# Editing a minibinder against a helix-turn-helix regulator

How does a small protein fit a surface where arginines, which are costly to strip of water, lie among nonpolar side chains? That is the problem posed by this site on a helix-turn-helix transcriptional regulator from a Chloroflexota bacterium.

Target sequence: MYSSPLTSPPSLREFRAHFQALASLTRLRILQHLAGVPQTTVQDLADALDVSQPRLSWHLRMLRRGHLVNSRRSGRAVYCSLNREAIHAYQRELSSLMAPRPKVRAPNERSEVYLR

Starting binder, 92 residues: QEEEEEELAPDDRFLLRALRRLRPDHARRVARAFLRLLRDEEFNEFFGENEVDNEEGLDRMERVIRRFFRRNGLPEANFEPINRFFRNMFSQ

Predicted structure:
């Protein structure tokens, strides 16, 4: 499997690659297409978007480096799909990165009490 | 050679095979330089910061590839097939 799920919060360098991969109209159209299906072949995707297979493969490479898509070879076909797990993780971790530092919590509202 | 190809990510494997169809006469030497280029961080970061959709963008890409060759002491004979491959790909 190429484009593994995230096992730890992204580094700043990984965040950069993630957002750099999103900064393309062609790659956004690829993602939009992939959002509508569980998976597709690279050949079918190239045909649907009217993009040559080498150019599509380059875009998929950028998307894979950004953890936005998964690629899997099965026989002669290469399948690609959204990396939904990683996409959700990047959204959560970005929000967490930019969250205000917590102030001292009131003693009667400690999280341990609510976690039981 | 086949073992090296089988270990590549599917997208990289497709790109290498596409290069080989266009430049079979230097395939072994060009392929090794090509795979090293695909792993080069400056080359990959270029596409995060630049659109390659006009002649200026293609010229910038060429300069990045040429810098990679100089940094790595790679033969000029291998530069032109790789540069032409990328220029052709991004001109479509």
């Amino acid at each position: 499997m190429y484009s593994s799920p995230l096992t730890s919060p992204p580094s700043l360098r990984e965040f950069r690659a993630h957002f750099q991969a999103l900064a393309s109209l062609t790659r956004l159209r690829i993602l939009q297409h992939l959002a509508g299906v569980p998976q597709t072949t690279v050949q079918d995707l190239a045909d649907a978007l009217d993009v040559s297979q080498p150019r599509l493969s380059w875009h998929l490479r950028m998307l894979r480096r950004g953890h936005l898509v998964n690629s899997r070879r099965s026989g002669r076909a290469v399948y690609c799909s959204l990396n939904r797990e990683a996409i959700h993780a990047y959204q959560r971790e970005l929000s967490s990165l930019m969250a205000p530092r917590p102030k001292v919590r009131a003693p009667n509202e400690r999280s341990e009490v609510y976690l039981r | 050679q086949e073992e090296e190809e089988e270990e590549l990510a599917p997208d990289d494997r497709f790109l290498l095979r596409a290069l080989r169809r266009l430049r079979p006469d230097h395939a072994r030497r060009v392929a090794r330089a090509f795979l090293r280029l695909l792993r080069d961080e400056e080359f990959n970061e270029f596409f995060g910061e630049n659109e390659v959709d006009n002649e200026e963008g293609l010229d910038r890409m060429e300069r990045v590839i040429r810098r990679f060759f100089r940094r790595n002491g790679l033969p000029e004979a291998n530069f032109e097939p790789i540069n032409r491959f990328f220029r052709n790909m991004f001109s479509q």

All structures and binding effects here are computed, not measured. Each round edits the best design so far, called the incumbent. Residues belong to the binder unless identified as the target's.

## Helices 2, 4 and 6

Round 1. What happens with D11E in helix 2, plus F47M and G48M in helix 4?

Prediction: The variant is a better predicted binder and becomes the incumbent. Glu11 keeps the salt bridge to target Arg64 and, being longer, also reaches target Ser57 and Leu60 and hydrogen-bonds to target Ser71. Gly48 only grazed target Gln20, whereas Met48 lies across the target's Ala17, Gln20, Ala21 and Met62. Met47 keeps target Trp58 but gives up target Met62. The added coverage probably helps, though no single edit can be credited.

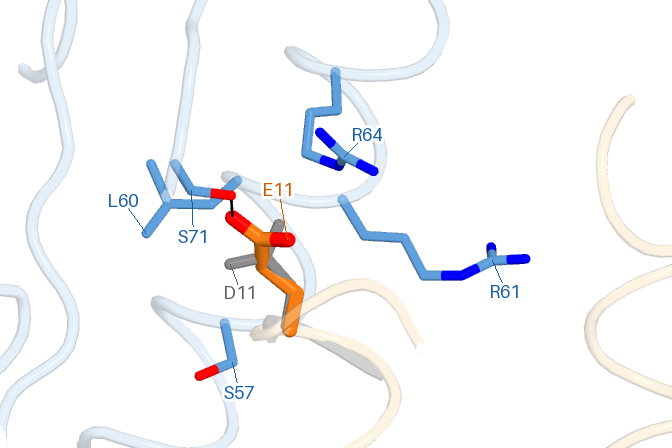
D11E beside target Arg61, Arg64 and Ser71, with the old side chain gray, the new one orange and the target blue. The close-ups each come from a single predicted structure, whose polar contacts are dashed; the text follows the consensus of the predictions, so the two can differ.

Round 2. How do F14R in helix 2, E51G in a loop and F86T in helix 6 fare?

Prediction: They are computed to be strongly unfavorable, and the binder cannot be reliably placed. Phe14 rested on target Gln53, Pro54 and Ser57, and Phe86 on target Trp58. Losing both rings may remove too much nonpolar packing.

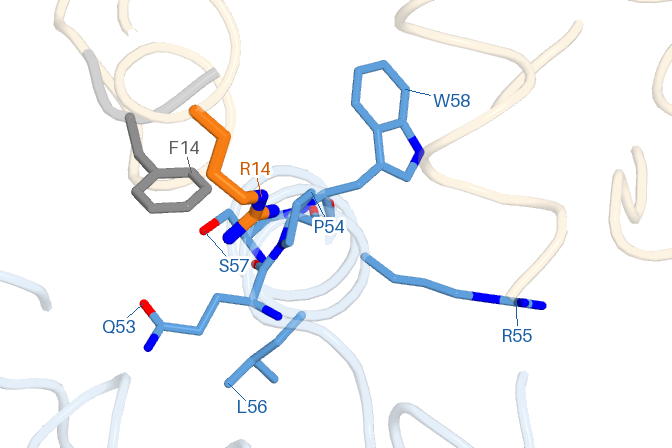
F14R, overlaid on the earlier pose, with target Gln53, Pro54 and Ser57.

Round 3. What does N78D do in helix 6?

Prediction: It gives a better predicted binder and is kept. Neither side chain touches the target consistently, so contacts do not explain the gain. Extra negative charge may suit the arginine-rich site from a distance.

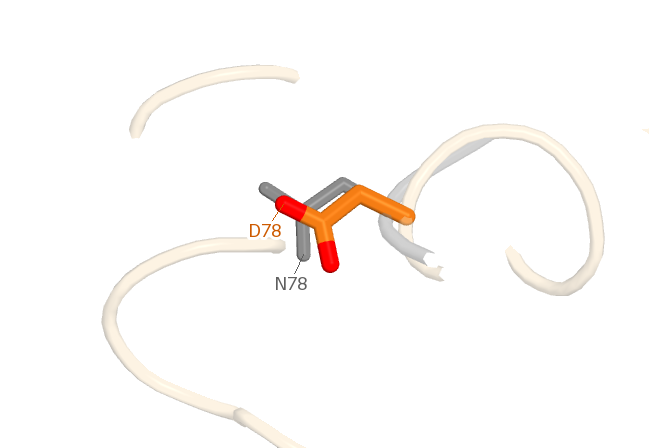
N78D, with no target residue near enough to draw.

## Helix 2 and the loop before it

Round 4. What follows from A9G in the loop?

Prediction: This is a much poorer predicted binder. Ala9 sat against target Tyr2 and Arg64. Gly9 only brushes that arginine, and Asp12 loses its salt bridge to it. The methyl group may both supply packing and restrain the loop.

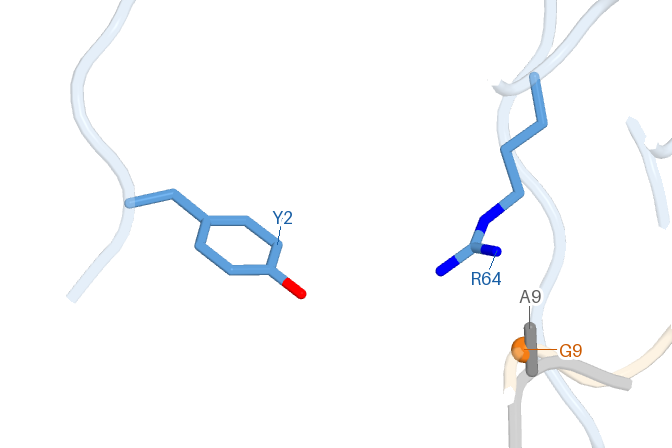
A9G with target Tyr2 and Arg64.

Round 5. What about E11N and F14Y, together with M47Y in helix 4?

Prediction: The set is computed to be highly unfavorable, with no dependable pose. Asparagine cannot reproduce Glu11's salt bridge to target Arg64, and the tyrosines bring hydroxyls to positions that touched target Pro54 and Trp58. Any of these could be responsible.

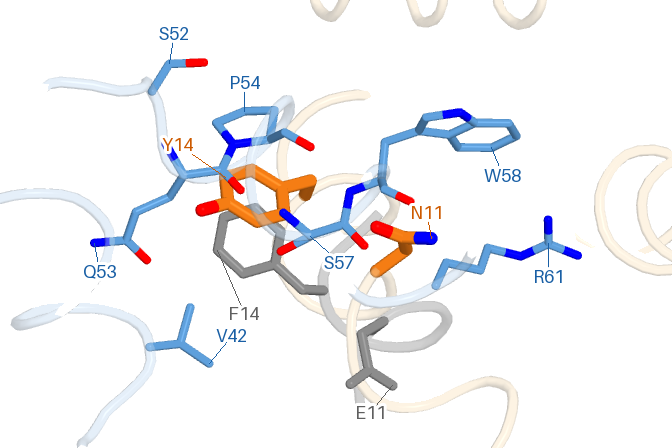
E11N and F14Y, overlaid on the earlier pose, with target Pro54, Ser57 and Arg61.

Round 6. How does the binder respond to R13I and L15I, with E49D in helix 4?

Prediction: It becomes a far poorer predicted binder. Ile13 still touches target Arg73 without the charge repulsion, and Asp49 adds a salt bridge to target Arg16. However, Ile15 loses target Pro54, Phe14 slides off that proline toward target Val42 and Val78, and Asp12 loses its bridge to target Arg64. Isoleucine branches close to the backbone and may reseat the helix.

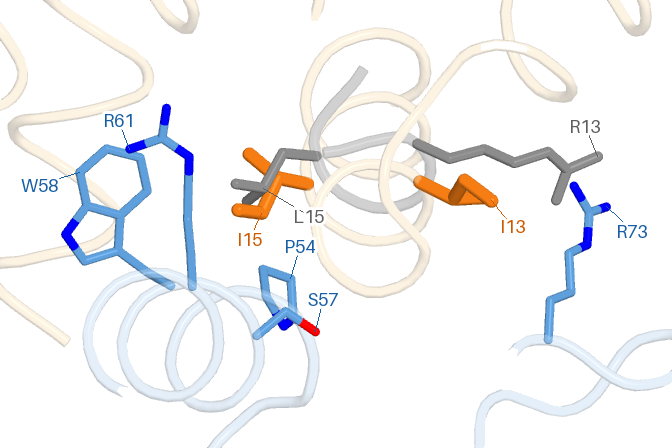
L15I and R13I with target Pro54, Trp58 and Arg73.

## The C-terminal end and the loop after helix 4

Round 7. What does Q92F do at the binder's C-terminus?

Prediction: It is computed to be neutral, and the incumbent stays. Gln92 only skimmed target Arg55, and the ring finds no lasting partner.

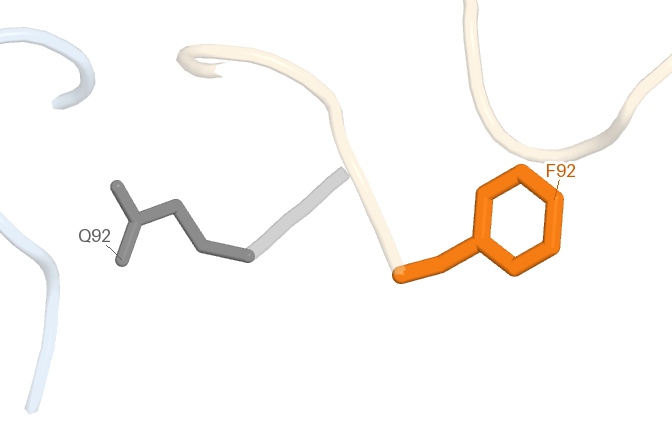
Q92F, with the old binder overlaid on the new pose and no target residue near enough to draw.

Round 8. And E51D in the loop?

Prediction: Predicted binding is about the same, so the edit is not kept. The shorter acid loses a faint touch on target Ala23, which apparently contributes little.

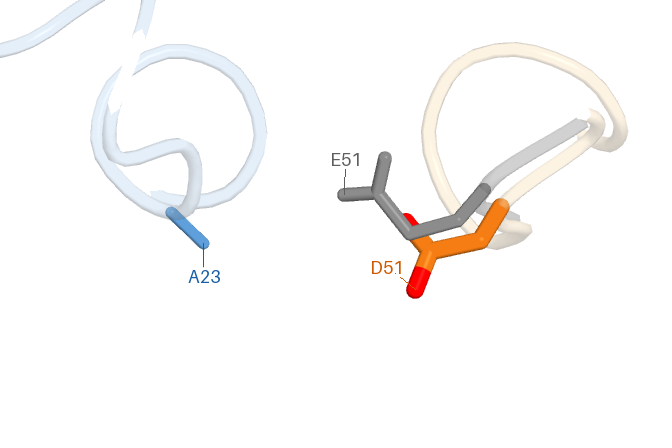
E51D with target Ala23.

Round 9. What is the effect of F90E in helix 6?

Prediction: The variant is a poorer predicted binder. Phe90 lay against target Trp58, while Glu90 hardly reaches it or target Arg55. Even near an arginine, charge seems a poor substitute for aromatic packing.

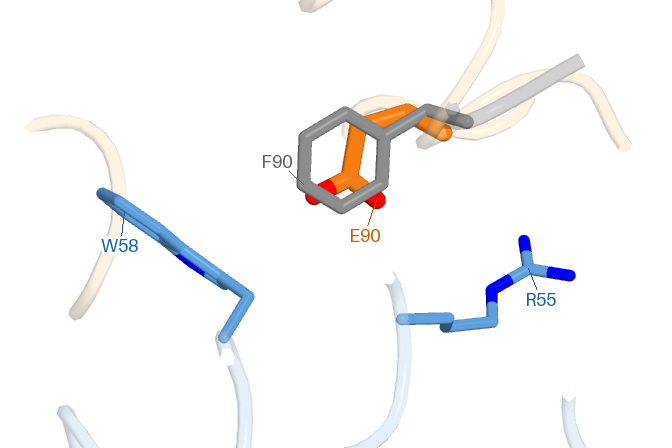
F90E with target Arg55 and Trp58.

Round 10. How does Q92A fare at the terminus?

Prediction: It is computed to be neutral and is set aside. Ala92 makes a backbone hydrogen bond with target Arg55, an interaction that needs no particular binder side chain.

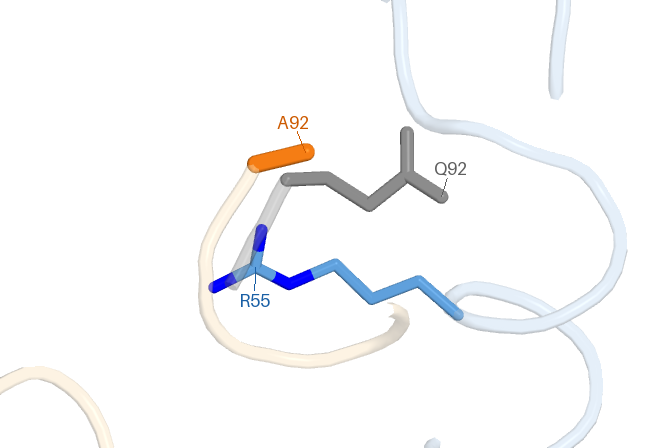
Q92A with target Arg55.

## The start of helix 2, with helix 4

Round 11. What does A9E do in the loop?

Prediction: Predicted binding hardly changes, and Ala9 stays. Glu9 still leans on target Arg64, although Leu8, Glu9 and Pro10 lose their contacts with target Tyr2. Set beside A9G, this suggests that having a side chain here matters more than touching the tyrosine.

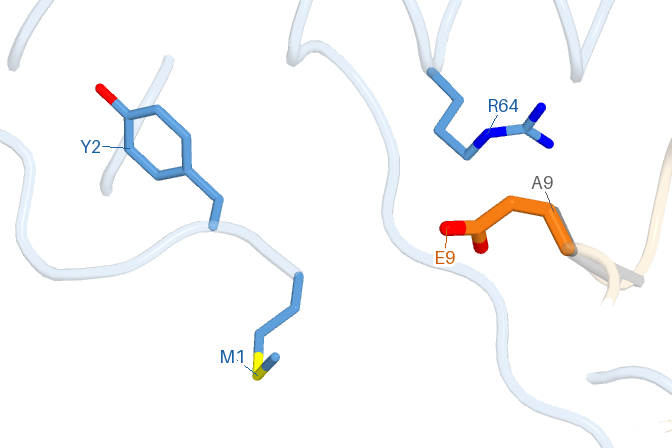
A9E with target Met1, Tyr2 and Arg64.

Round 12. What if A9D comes with E41D and M47L in helix 4?

Prediction: The result is a much poorer predicted binder with no trustworthy pose. Shortening Glu41 may break its salt bridge to target Arg65, and leucine may fit target Trp58 less well than flexible methionine. The share due to Asp9 is unknown.

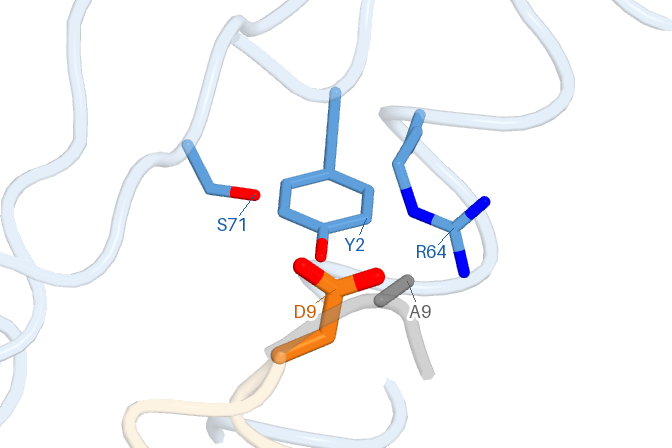
A9D, overlaid on the earlier pose, with target Tyr2, Arg64 and Ser71.

Round 13. What comes of P10L, M47W and M48T?

Prediction: Together they are computed to be very unfavorable, leaving the pose uncertain. Pro10 sat on the target's strand residues Ser71, Arg72 and Val78. Leucine lacks its rigidity, threonine lacks Met48's reach, and Trp47 may crowd target Trp58.

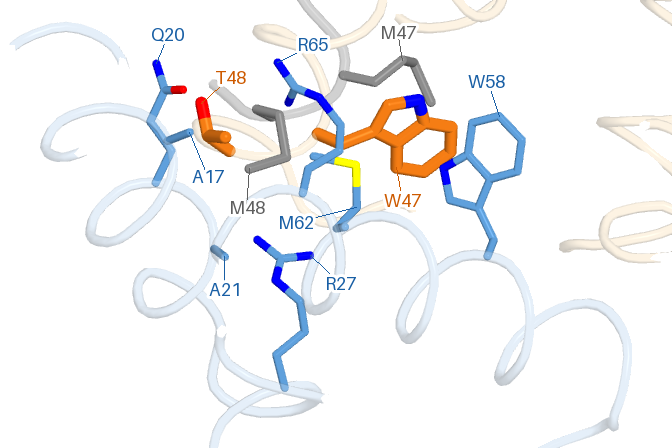
M48T and M47W with target Gln20, Trp58 and Met62.

Round 14. What does E11M do alone?

Prediction: It makes a far poorer predicted binder. The salt bridge to target Arg64 and the hydrogen bond to target Ser71 vanish, and the binder shifts, putting Met11 against target Pro54 and Trp58. Glu7 picks up the abandoned arginine, but Glu11's carboxylate appears to be what holds the helix in register.

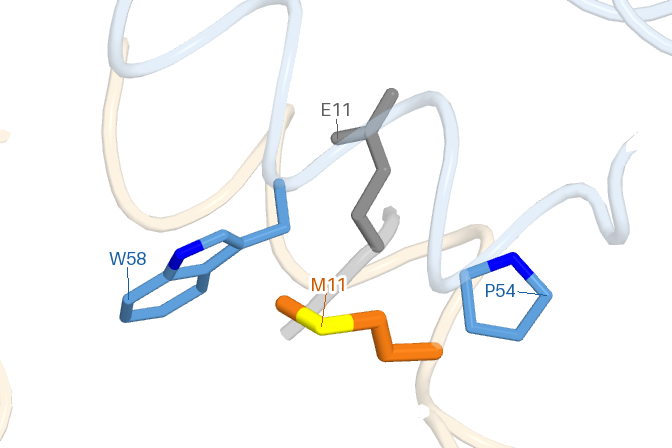
E11M with target Pro54 and Trp58, the old binder overlaid on the new pose.

## The nonpolar patch and its rim

Round 15. What happens with F14L in helix 2, E49Q in helix 4 and V52I in the following loop?

Prediction: The edits are computed to be favorable and are carried forward. Leu14 settles on target Val42 and Val78, leaving the ring's former partners, target Gln53, Pro54 and Ser57. Ala18 now covers that proline and Met48 reaches target Arg65, though Asp12 loses its bridge to target Arg64. Gln49 gives up a hydrogen bond to target Gln20, and Ile52 just grazes target Arg55. Better nonpolar fit is plausible, but the edits are not separated.

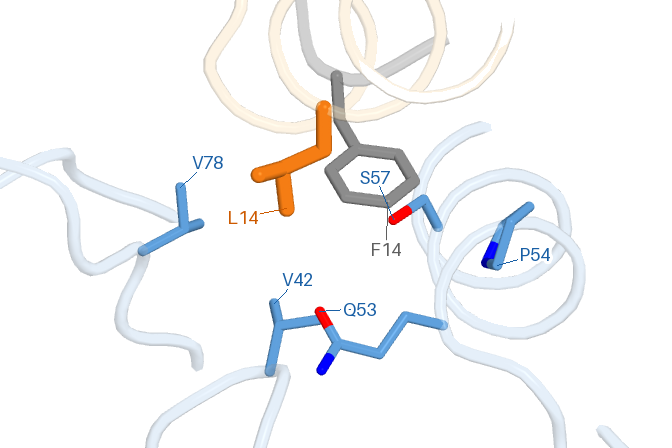
F14L with target Val42, Pro54 and Val78.

Round 16. How do P10I in helix 2, F43L in helix 4 and the loop edit E51D fare?

Prediction: They yield a poorer predicted binder. Ile10 keeps proline's partners, but Leu43 nearly loses target Trp58, and Asp51 drops the contact that Glu51 now makes with target Ser24. Since E51D was neutral in an earlier incumbent, the lost ring is a reasonable but unproven suspect.

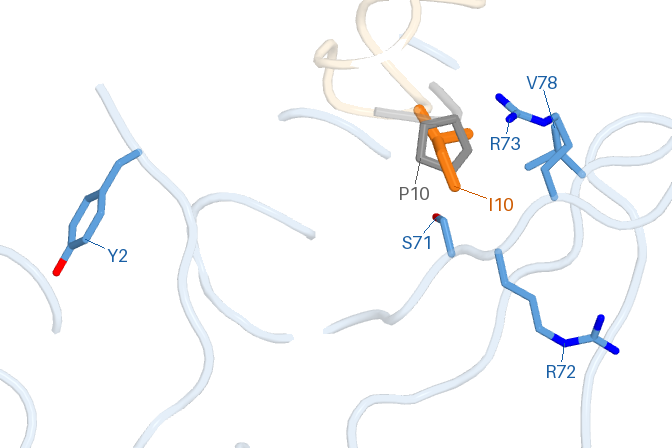
P10I with target Ser71, Arg72 and Val78.

Round 17. What about the loop edits L8N and Q92D, with F86H in helix 6?

Prediction: They are computed to be strongly unfavorable, and no reliable pose emerges. Leu8 had no steady partner, and position 92 tolerated other edits. Suspicion falls on placing polar histidine beside target Trp58, echoing F86T, although neither edit is tested alone.

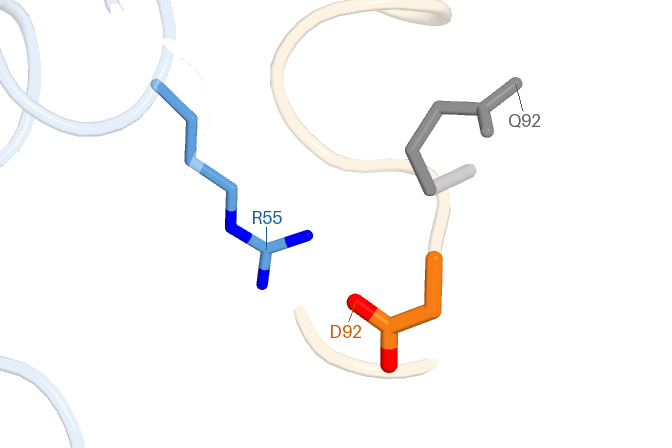
Q92D, overlaid on the earlier pose, with target Arg55.

Round 18. What follows from A18L in helix 2, M48F in helix 4 and E51H in the loop?

Prediction: This is a much poorer predicted binder, with its placement unresolved. Ala18 already met target Pro54, Met48 spanned target helices, and Glu51 touched target Ser24. Bulkier or stiffer replacements may not fit those spaces.

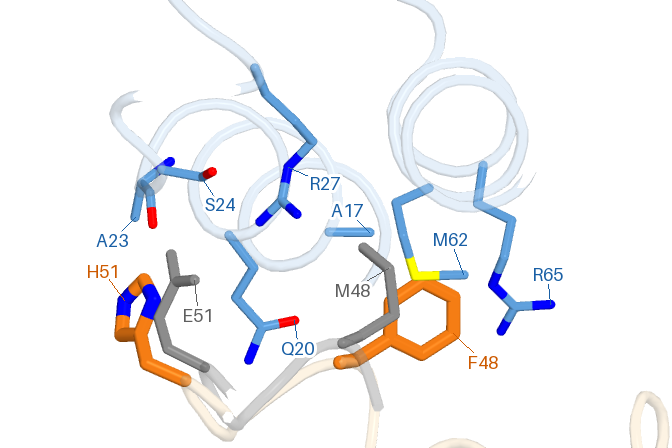
M48F and E51H, overlaid on the earlier pose, with target Gln20, Ser24 and Met62.

## What this target wants

The best design is the incumbent from round 15, carrying D11E, F14L, F47M, G48M, E49Q, V52I and N78D. It is a far better predicted binder than the start, with a confidently modelled interface.

Final sequence: QEEEEEELAPEDRLLLRALRRLRPDHARRVARAFLRLLRDEEFNEFMMQNEIDNEEGLDRMERVIRRFFRRNGLPEADFEPINRFFRNMFSQ

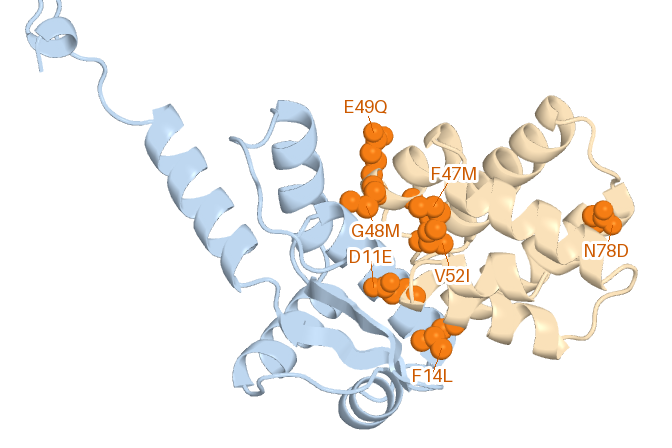
The final complex, with the target pale blue, the binder pale orange and the changed side chains as orange spheres.

The predictions favor a nonpolar enclosure for target Trp58, built from Leu15, Leu38, Phe43, Met47, Phe86, Met89 and Phe90. Around it, the favored design places flexible Met48 across the target's helices, Leu14 on its valines, small Ala18 on its Pro54, and Pro10 on its strands.

They also favor acids that reach particular arginines. Glu11, paired with target Arg64, has the clearest support, while Asp12 pairs with target Arg61 and Glu45 with target Arg16. Asp78 helps predicted binding without steady contact, and position 92 accepts both a large and a small nonpolar residue.

The predictions argue against glycine at position 9, removing the carboxylate at 11, and trading Phe90 for an acid. Less certainly, because the edits came in groups, they discourage smaller or more polar residues at 43 and 86, isoleucines in helix 2, and replacing the methionines at 47 and 48.